The target is thioredoxin trx1 from Chaetothyriales: MGVHNLAEYVKYHQQKLRDEQARSSPTSTPSTPKSTPTKRKNNVNKLHSMTSYKTSVVEGSGDKIVVIDFFATWCGPCKVIAPAIVKMSDEEPYSEKVSFYKIDVDEAPDVAQELGIRAMPTFAIFKNGQKIDEVVGANERALRSKIDAAL

The starting design is a 90-residue minibinder: SELKKKVREKYKEAKELLKKVENGEEGPYRLQYKVDKIIHDLEKAEEAKKSENLKEAVENFDTMIFLDPEDKKFLEKAIKILEKLEKIVN

In silico complex, binder last:
Amino acid sequence: MGVHNLAEYVKYHQQKLRDEQARSSPTSTPSTPKSTPTKRKNNVNKLHSMTSYKTSVVEGSGDKIVVIDFFATWCGPCKVIAPAIVKMSDEEPYSEKVSFYKIDVDEAPDVAQELGIRAMPTFAIFKNGQKIDEVVGANERALRSKIDAAL
Amino acid sequence: SELKKKVREKYKEAKELLKKVENGEEGPYRLQYKVDKIIHDLEKAEEAKKSENLKEAVENFDTMIFLDPEDKKFLEKAIKILEKLEKIVN
Repeated sequence: MGVHNLAEYVKYHQQKLRDEQARSSPTSTPSTPKSTPTKRKNNVNKLHSMTSYKTSVVEGSGDKIVVIDFFATWCGPCKVIAPAIVKMSDEEPYSEKVSFYKIDVDEAPDVAQELGIRAMPTFAIFKNGQKIDEVVGANERALRSKIDAAL
Repeated sequence: SELKKKVREKYKEAKELLKKVENGEEGPYRLQYKVDKIIHDLEKAEEAKKSENLKEAVENFDTMIFLDPEDKKFLEKAIKILEKLEKIVN
């Protein structure tokens, strides 16, 4: 789709948004008999430095996929997706096959700069100590898809 | 004021980024991040944080967070946010 005319672009997408809003209205209490009776563990570990990033991600990941959530404390989308990342870190197969980390770009700007992080959140995906993919933005569906492809 | 000048420069950068997103040259999440940063900077400033225009920009941003970036409403919200920010910086 060409986006040279913003007004036409906006009109084109107005109908899709209305349909999504109607569908995503939260009205159901799913009577899930399996409501998890215990709190999920938070398996997302914070890294504070270039040294800890290199030790945990580049050198020490073993055969696990590594996902790094680059965030900032002021970033609204980062706050919105964070609970979903915590939940994902505790779900199979991710709990066994993926190491989840987060890095505050204001605390470790050198790591963010080395990896070319230009928006928050950004999820960097590593295999065998090397970055193989990334997801820019608070898009859980895209993140799950890319992690699954890397497993 | 220096706040207005600094934020005006960031506002102009966001307008240029909007054009790139419209042309497919940049991803829509980069625009969301840029706008979030401008709002954050304004919320720290005593002279701007009580602005009704800033309040409206925040309300549109809070909706934008939950929109599919391919949905036309995502860019509609970005445009509305930038319109409100313009009234603060100009």

The site centres on the target's W74, C75, G76 and P77, part of the familiar thioredoxin active-site motif. It extends to V80 on the adjoining helix and to two target loops, R118 to M120 and V136 to N139. Much of this surface is nonpolar side chain or exposed backbone, with a positive charge at R118.

Helix 2 of the binder covers most of the site, using Y29, R30, Q32, Y33, D36, K37 and H40. The binder's E26 reaches in from the preceding loop, while F61, I65 and F66 on its helix 3 cover the target's G76, P77 and V80.

All structures and outcomes here are computed, not measured, with effects on binding predicted by assessing modelled interfaces. Each variant edits the binder and is compared with the reference, meaning the best design so far, which is initially the starting design.

K72L, in helix 4, is predicted to be very harmful. The binder's lysine has no consistent contact with the target, yet with leucine in its place the complex cannot be modelled with confidence. No lost interface contact explains the result.

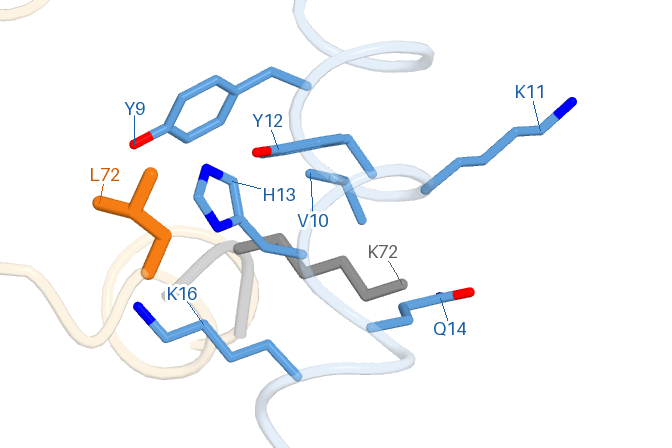
K72L is laid onto the reference pose near target Y9 to Q14 and K16, with the old side chain in gray, the new one in orange and target residues in blue. Dashes in these pictures mark polar contacts in a single prediction; some don't hold up in repeat predictions, and the text doesn't count them.

Y33F with E70K underperforms badly in silico. In the reference, binder Y33 sits in the middle of helix 2 against target W74, R118, A119 and M120, whereas binder E70 lies in a loop and makes no lasting contact. The variant has no reliable placement on the target. Either the missing tyrosine hydroxyl or the reversed loop charge could be responsible, and the pair does not separate them.

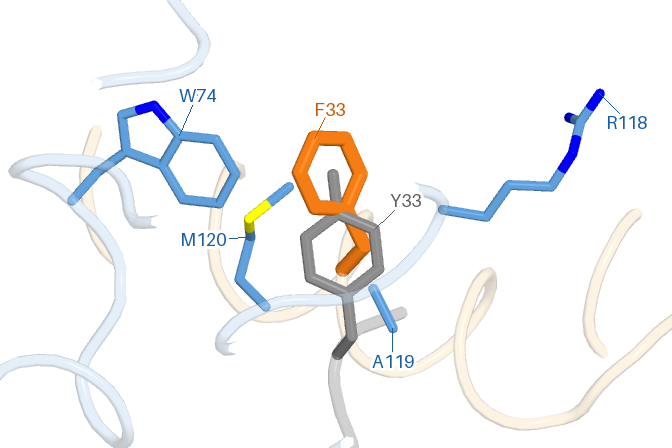
Y33F is shown with target W74, R118, A119 and M120.

K72E is expected to be a much weaker binder. It reverses the charge at a helix 4 position that does not steadily touch the target, and the binding mode becomes uncertain. Since leucine and glutamate both fare poorly, the lysine's positive charge may matter indirectly.

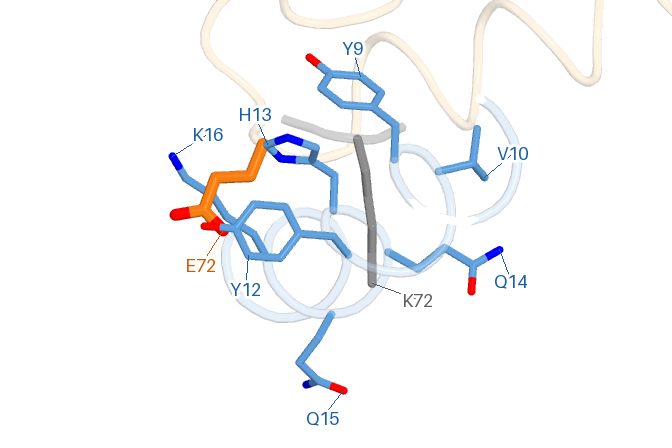
K72E is overlaid on the reference pose, with target residues including Y9, V10, H13 and Q14.

With Y33F and H40Y together, predicted binding is reduced. Both original helix 2 residues lie against target W74, and Y33 also meets the target's R118 to M120 loop. The replacements remain aromatic, but no dependable arrangement emerges to show their contacts. Y33F is now common to two unfavorable variants, which casts suspicion on it without isolating its effect.

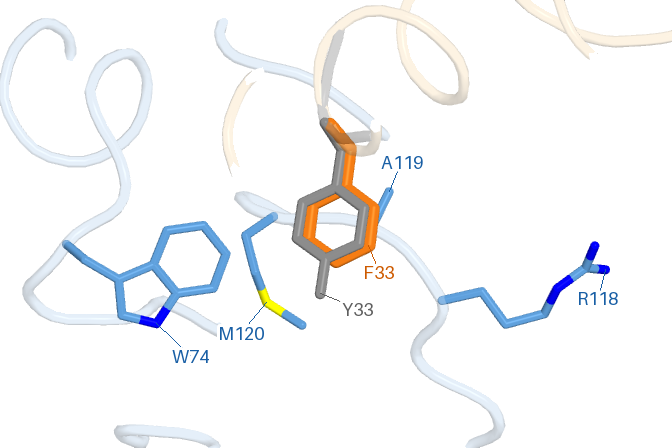
Y33F is placed on the reference pose beside target W74, R118, A119 and M120.

D68Y sharply reduces predicted binding. The aspartate sits in the loop between binder helices 3 and 4 without a regular target partner, and the tyrosine variant cannot be positioned reliably. Aspartate often stabilizes turns by hydrogen bonding to nearby backbone, so a bulky ring may disturb the loop that follows the interface residues of helix 3.

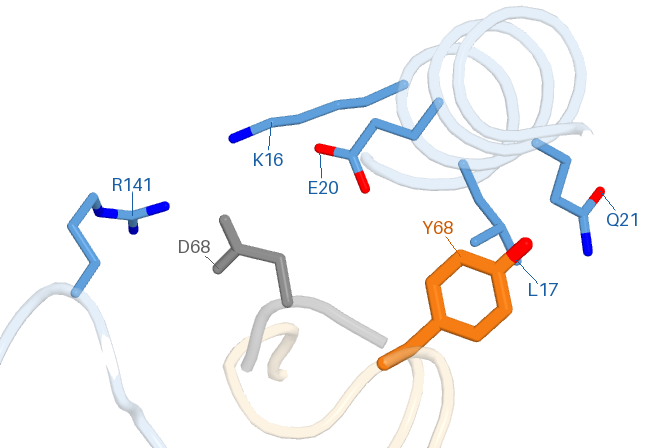
D68Y is laid onto the reference pose near target K16, L17, E20, Q21 and R141.

L75E is predicted to be strongly harmful. This helix 4 leucine makes no sustained contact with the target, and the glutamate variant has no well-defined pose. If the leucine helps hold the binder's helices together, a charge there would be costly, although that is an inference from general chemistry.

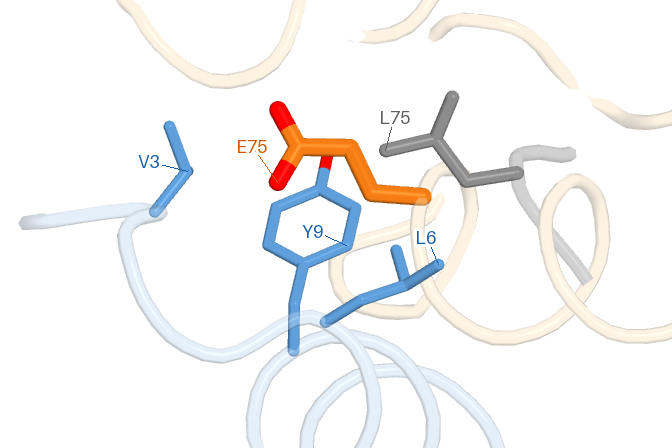
L75E is superimposed on the reference pose near target V3, L6 and Y9.

K72I underperforms by a wide margin in silico. Again there is no steady contact to lose, and again the docking becomes uncertain. Isoleucine's branching is less suited to a helix, but that cannot explain the similar results with leucine and glutamate. What all three share is the loss of lysine.

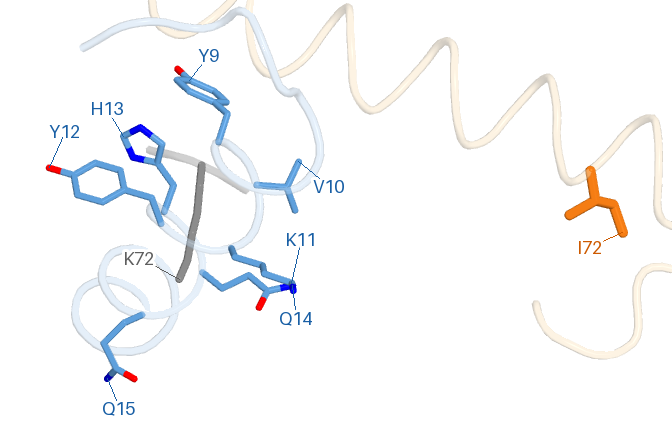
K72I is set on the reference pose alongside target Y9 to Q15.

E26T is expected to give a far weaker binder. In the reference, this loop glutamate forms a salt bridge with target R118. Threonine is shorter and neutral, so it cannot supply that pairing, and the variant settles into no convincing pose. The result suggests that a negative charge facing the target's arginine helps anchor the binder.

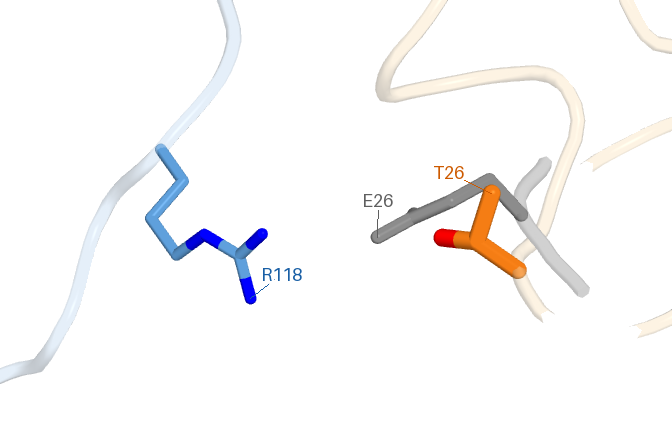
E26T is laid onto the reference pose beside target R118.

With D71T, predicted binding is greatly reduced. The aspartate lies in the loop just before binder helix 4 and has no persistent target contact, while the threonine variant's position on the target is unresolved. The contacts offer no explanation.

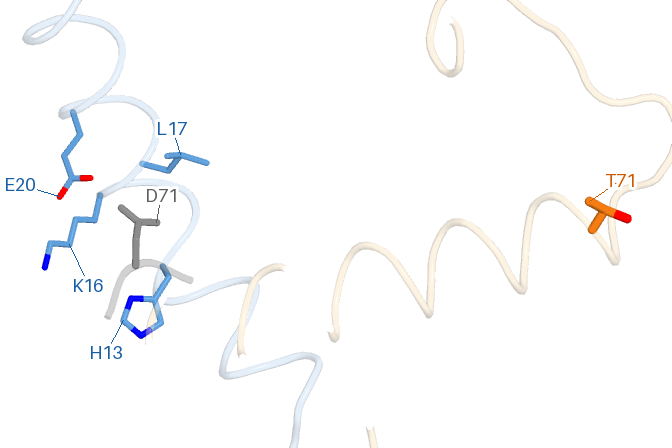
D71T is overlaid on the reference pose near target H13, K16, L17 and E20.

D71M is also predicted to be very harmful. A long, flexible, nonpolar side chain leaves the complex in doubt, just as the small polar one does. The aspartate may contribute through its charge or by capping the start of helix 4, but neither role is demonstrated.

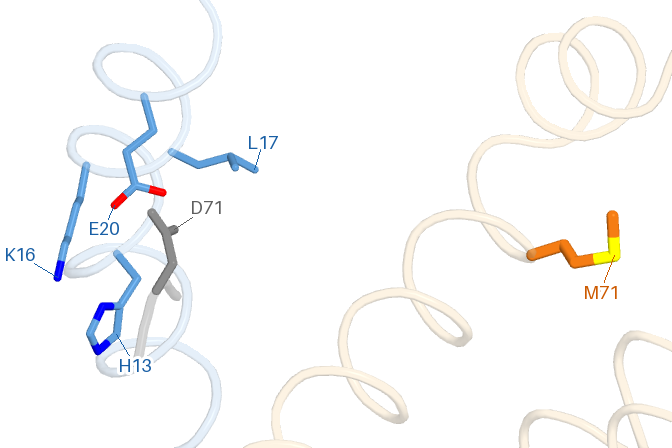
D71M is placed on the reference pose near target H13, K16, L17 and E20.

D36N underperforms severely in silico. This helix 2 aspartate rests against target W74 and hydrogen bonds to the backbone of target G76. Asparagine is almost the same size, yet gives no trustworthy pose. Target G76 lies at the start of a helix, where exposed backbone NH groups tend to favor a negative charge, so a neutral amide is probably a poor substitute for the carboxylate.

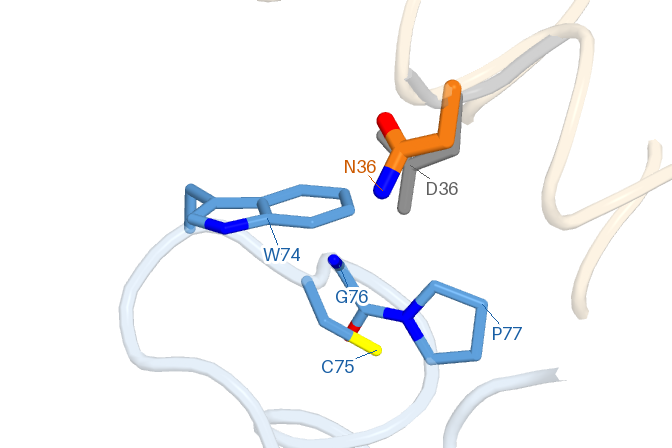
D36N is laid onto the reference pose with target W74, C75, G76 and P77.

H40W is expected to be a much weaker binder. The helix 2 histidine lies against target W74, and with tryptophan there the binder cannot be placed with confidence. A larger ring offers more surface in principle, but it may not fit beside a target residue already surrounded by binder Y33, D36 and K37. The starting design is still the reference.

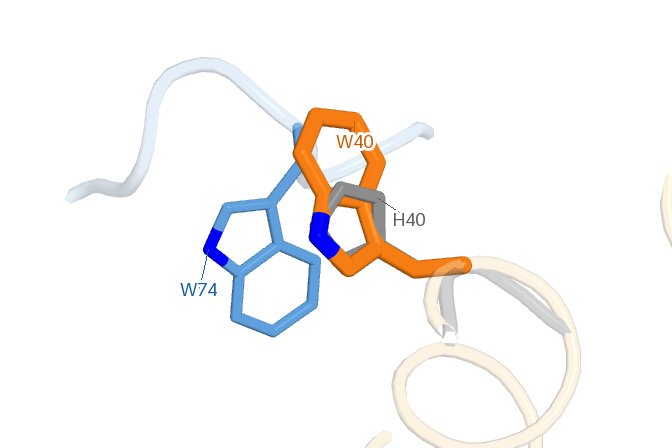
H40W is superimposed on the reference pose beside target W74.

R30V greatly improves predicted binding. The original helix 2 arginine presses against target R118, bringing two positive charges close together. Valine only grazes target R118, A119 and V136, and the binder shifts its pose. With so little new contact, the likely benefit is relief from repulsion and crowding, which may also leave target R118 freer to pair with binder E26. R30V is carried forward as the new reference.

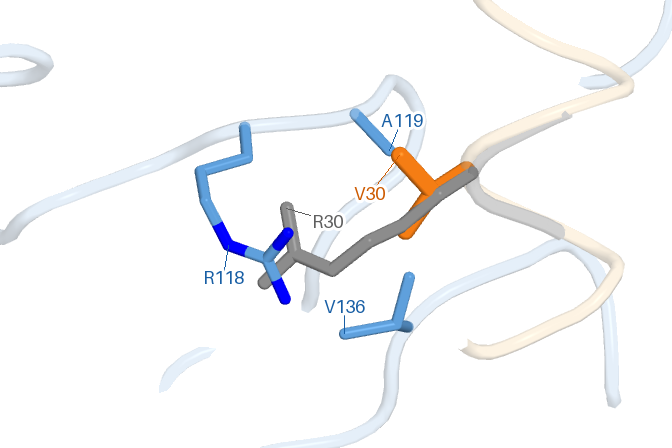
R30V is shown with target R118, A119 and V136, with the old binder laid onto the new pose.

D36I with F66M is predicted to be very harmful against this reference. Isoleucine cannot make the aspartate's hydrogen bond to the backbone of target G76, and methionine replaces the helix 3 ring that rests on target V80. The modelled complex is too uncertain to show new contacts. The D36N result makes position 36 a plausible cause, but the share due to F66M is unknown.

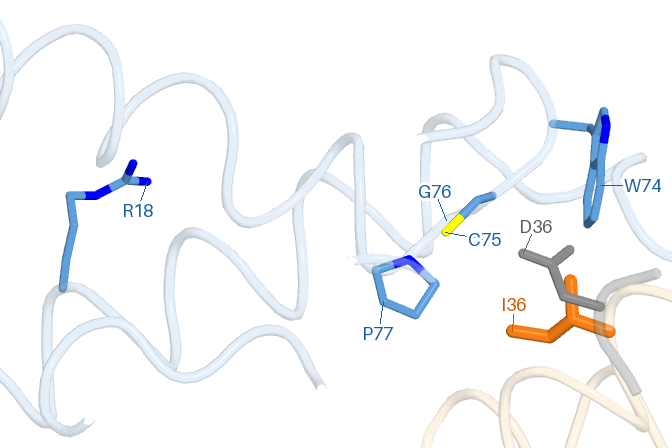
D36I is shown with target R18, W74, C75, G76 and P77.

G27N outperforms the reference in silico. The glycine, next to E26 in the binder's loop, has no stable target contact, whereas asparagine brushes target V136 and the pose shifts. So light a touch may not account for the gain, and replacing a flexible glycine could also steady the loop that presents the salt bridge. The reference now carries R30V and G27N.

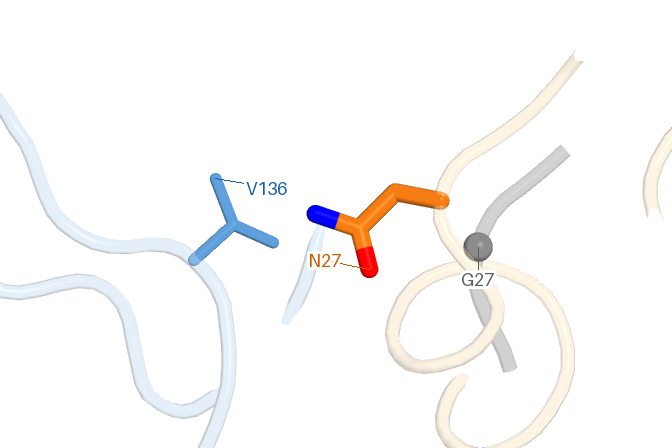
G27N is shown beside target V136.

With D36R, predicted binding is heavily reduced. Arginine still lies against target W74, but the hydrogen bond to the backbone of target G76 is gone and the binder adopts a different pose. Contact with the tryptophan therefore seems insufficient here. The asparagine, isoleucine and arginine variants are all consistent with a need for a short, negatively charged hydrogen bond acceptor.

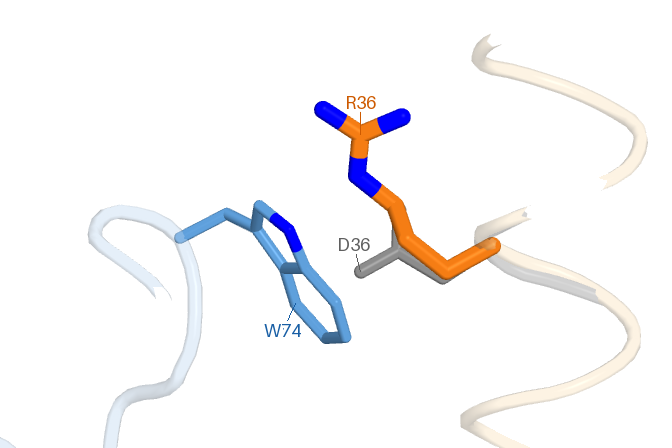
D36R is shown beside target W74, with the old binder laid onto the new pose.

Q32Y with D62W is expected to make a far weaker binder. In helix 2, tyrosine keeps the glutamine's contact with target P77, and in helix 3 neither aspartate nor tryptophan at position 62 engages the target consistently. The losses appear elsewhere as the pose shifts: binder Y29 leaves target N139, binder F61 leaves target P77, and binder I65 leaves target G76. Added bulk may push the binder out of register, though neither edit can be blamed alone.

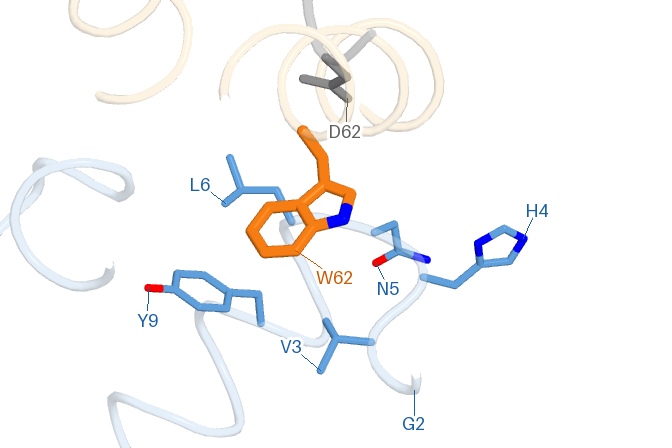
D62W is shown near target G2 to L6 and Y9.

Y11I with V58I is predicted to be helpful. The positions lie in binder helices 1 and 3, and neither holds a steady contact with the target before or after the change. The isoleucines may improve packing within the binder, but the interface contacts do not explain the gain, and it belongs to the pair. Both edits are kept.

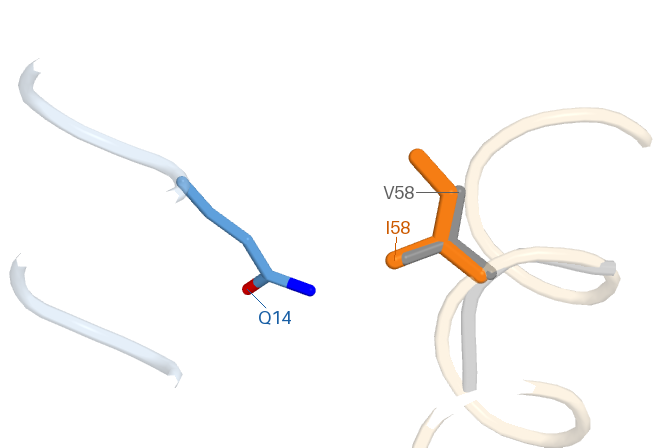
V58I is shown near target Q14, with the old binder laid onto the new pose.

The best design overall carries Y11I, G27N, R30V and V58I. It far outperforms the starting design in silico, and its interface is modelled with confidence. Its sequence is: SELKKKVREKIKEAKELLKKVENGEENPYVLQYKVDKIIHDLEKAEEAKKSENLKEAIENFDTMIFLDPEDKKFLEKAIKILEKLEKIVN

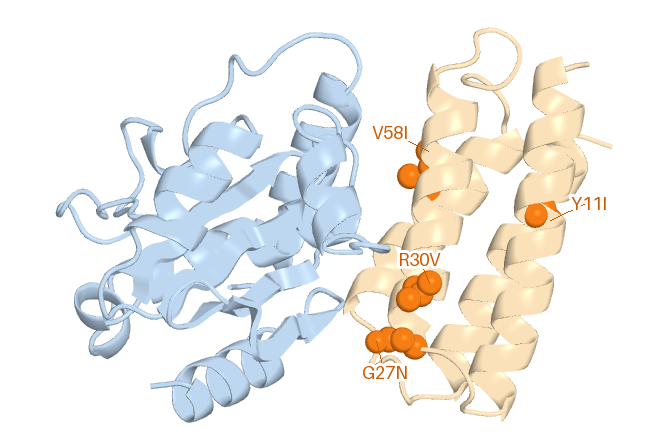
The whole final complex is shown with the target in pale blue, the binder in pale orange and the side chains that differ from the start as orange spheres.

The predictions favor a binder with two acidic anchors: E26 pairing with target R118, and D36 accepting a hydrogen bond from the backbone of target G76. Near target R118 they prefer a small, neutral valine to arginine at binder position 30, and in the adjacent loop they prefer asparagine to glycine at position 27.

Around these anchors, the favored interface keeps its original packing. Binder Y33 spans target W74 and the R118 to M120 loop, binder K37 and H40 also lie against target W74, and the ring of binder Y29 covers target V136, G137 and N139. Binder Q32 and the hydrophobic F61, I65 and F66 cover the target's G76, P77 and V80. Of these packing residues, only H40 is varied alone, so the case for the others rests mainly on their modelled contacts.

The predictions argue against a positive charge beside target R118, the loss of either acidic anchor, tryptophan at binder position 40, and large aromatics placed together at positions 32 and 62. Outside the direct contacts, they favor the isoleucine pair at binder positions 11 and 58 and leaving binder D68, D71, K72 and L75 as they are, since a residue with no steady target contact can still be costly to change.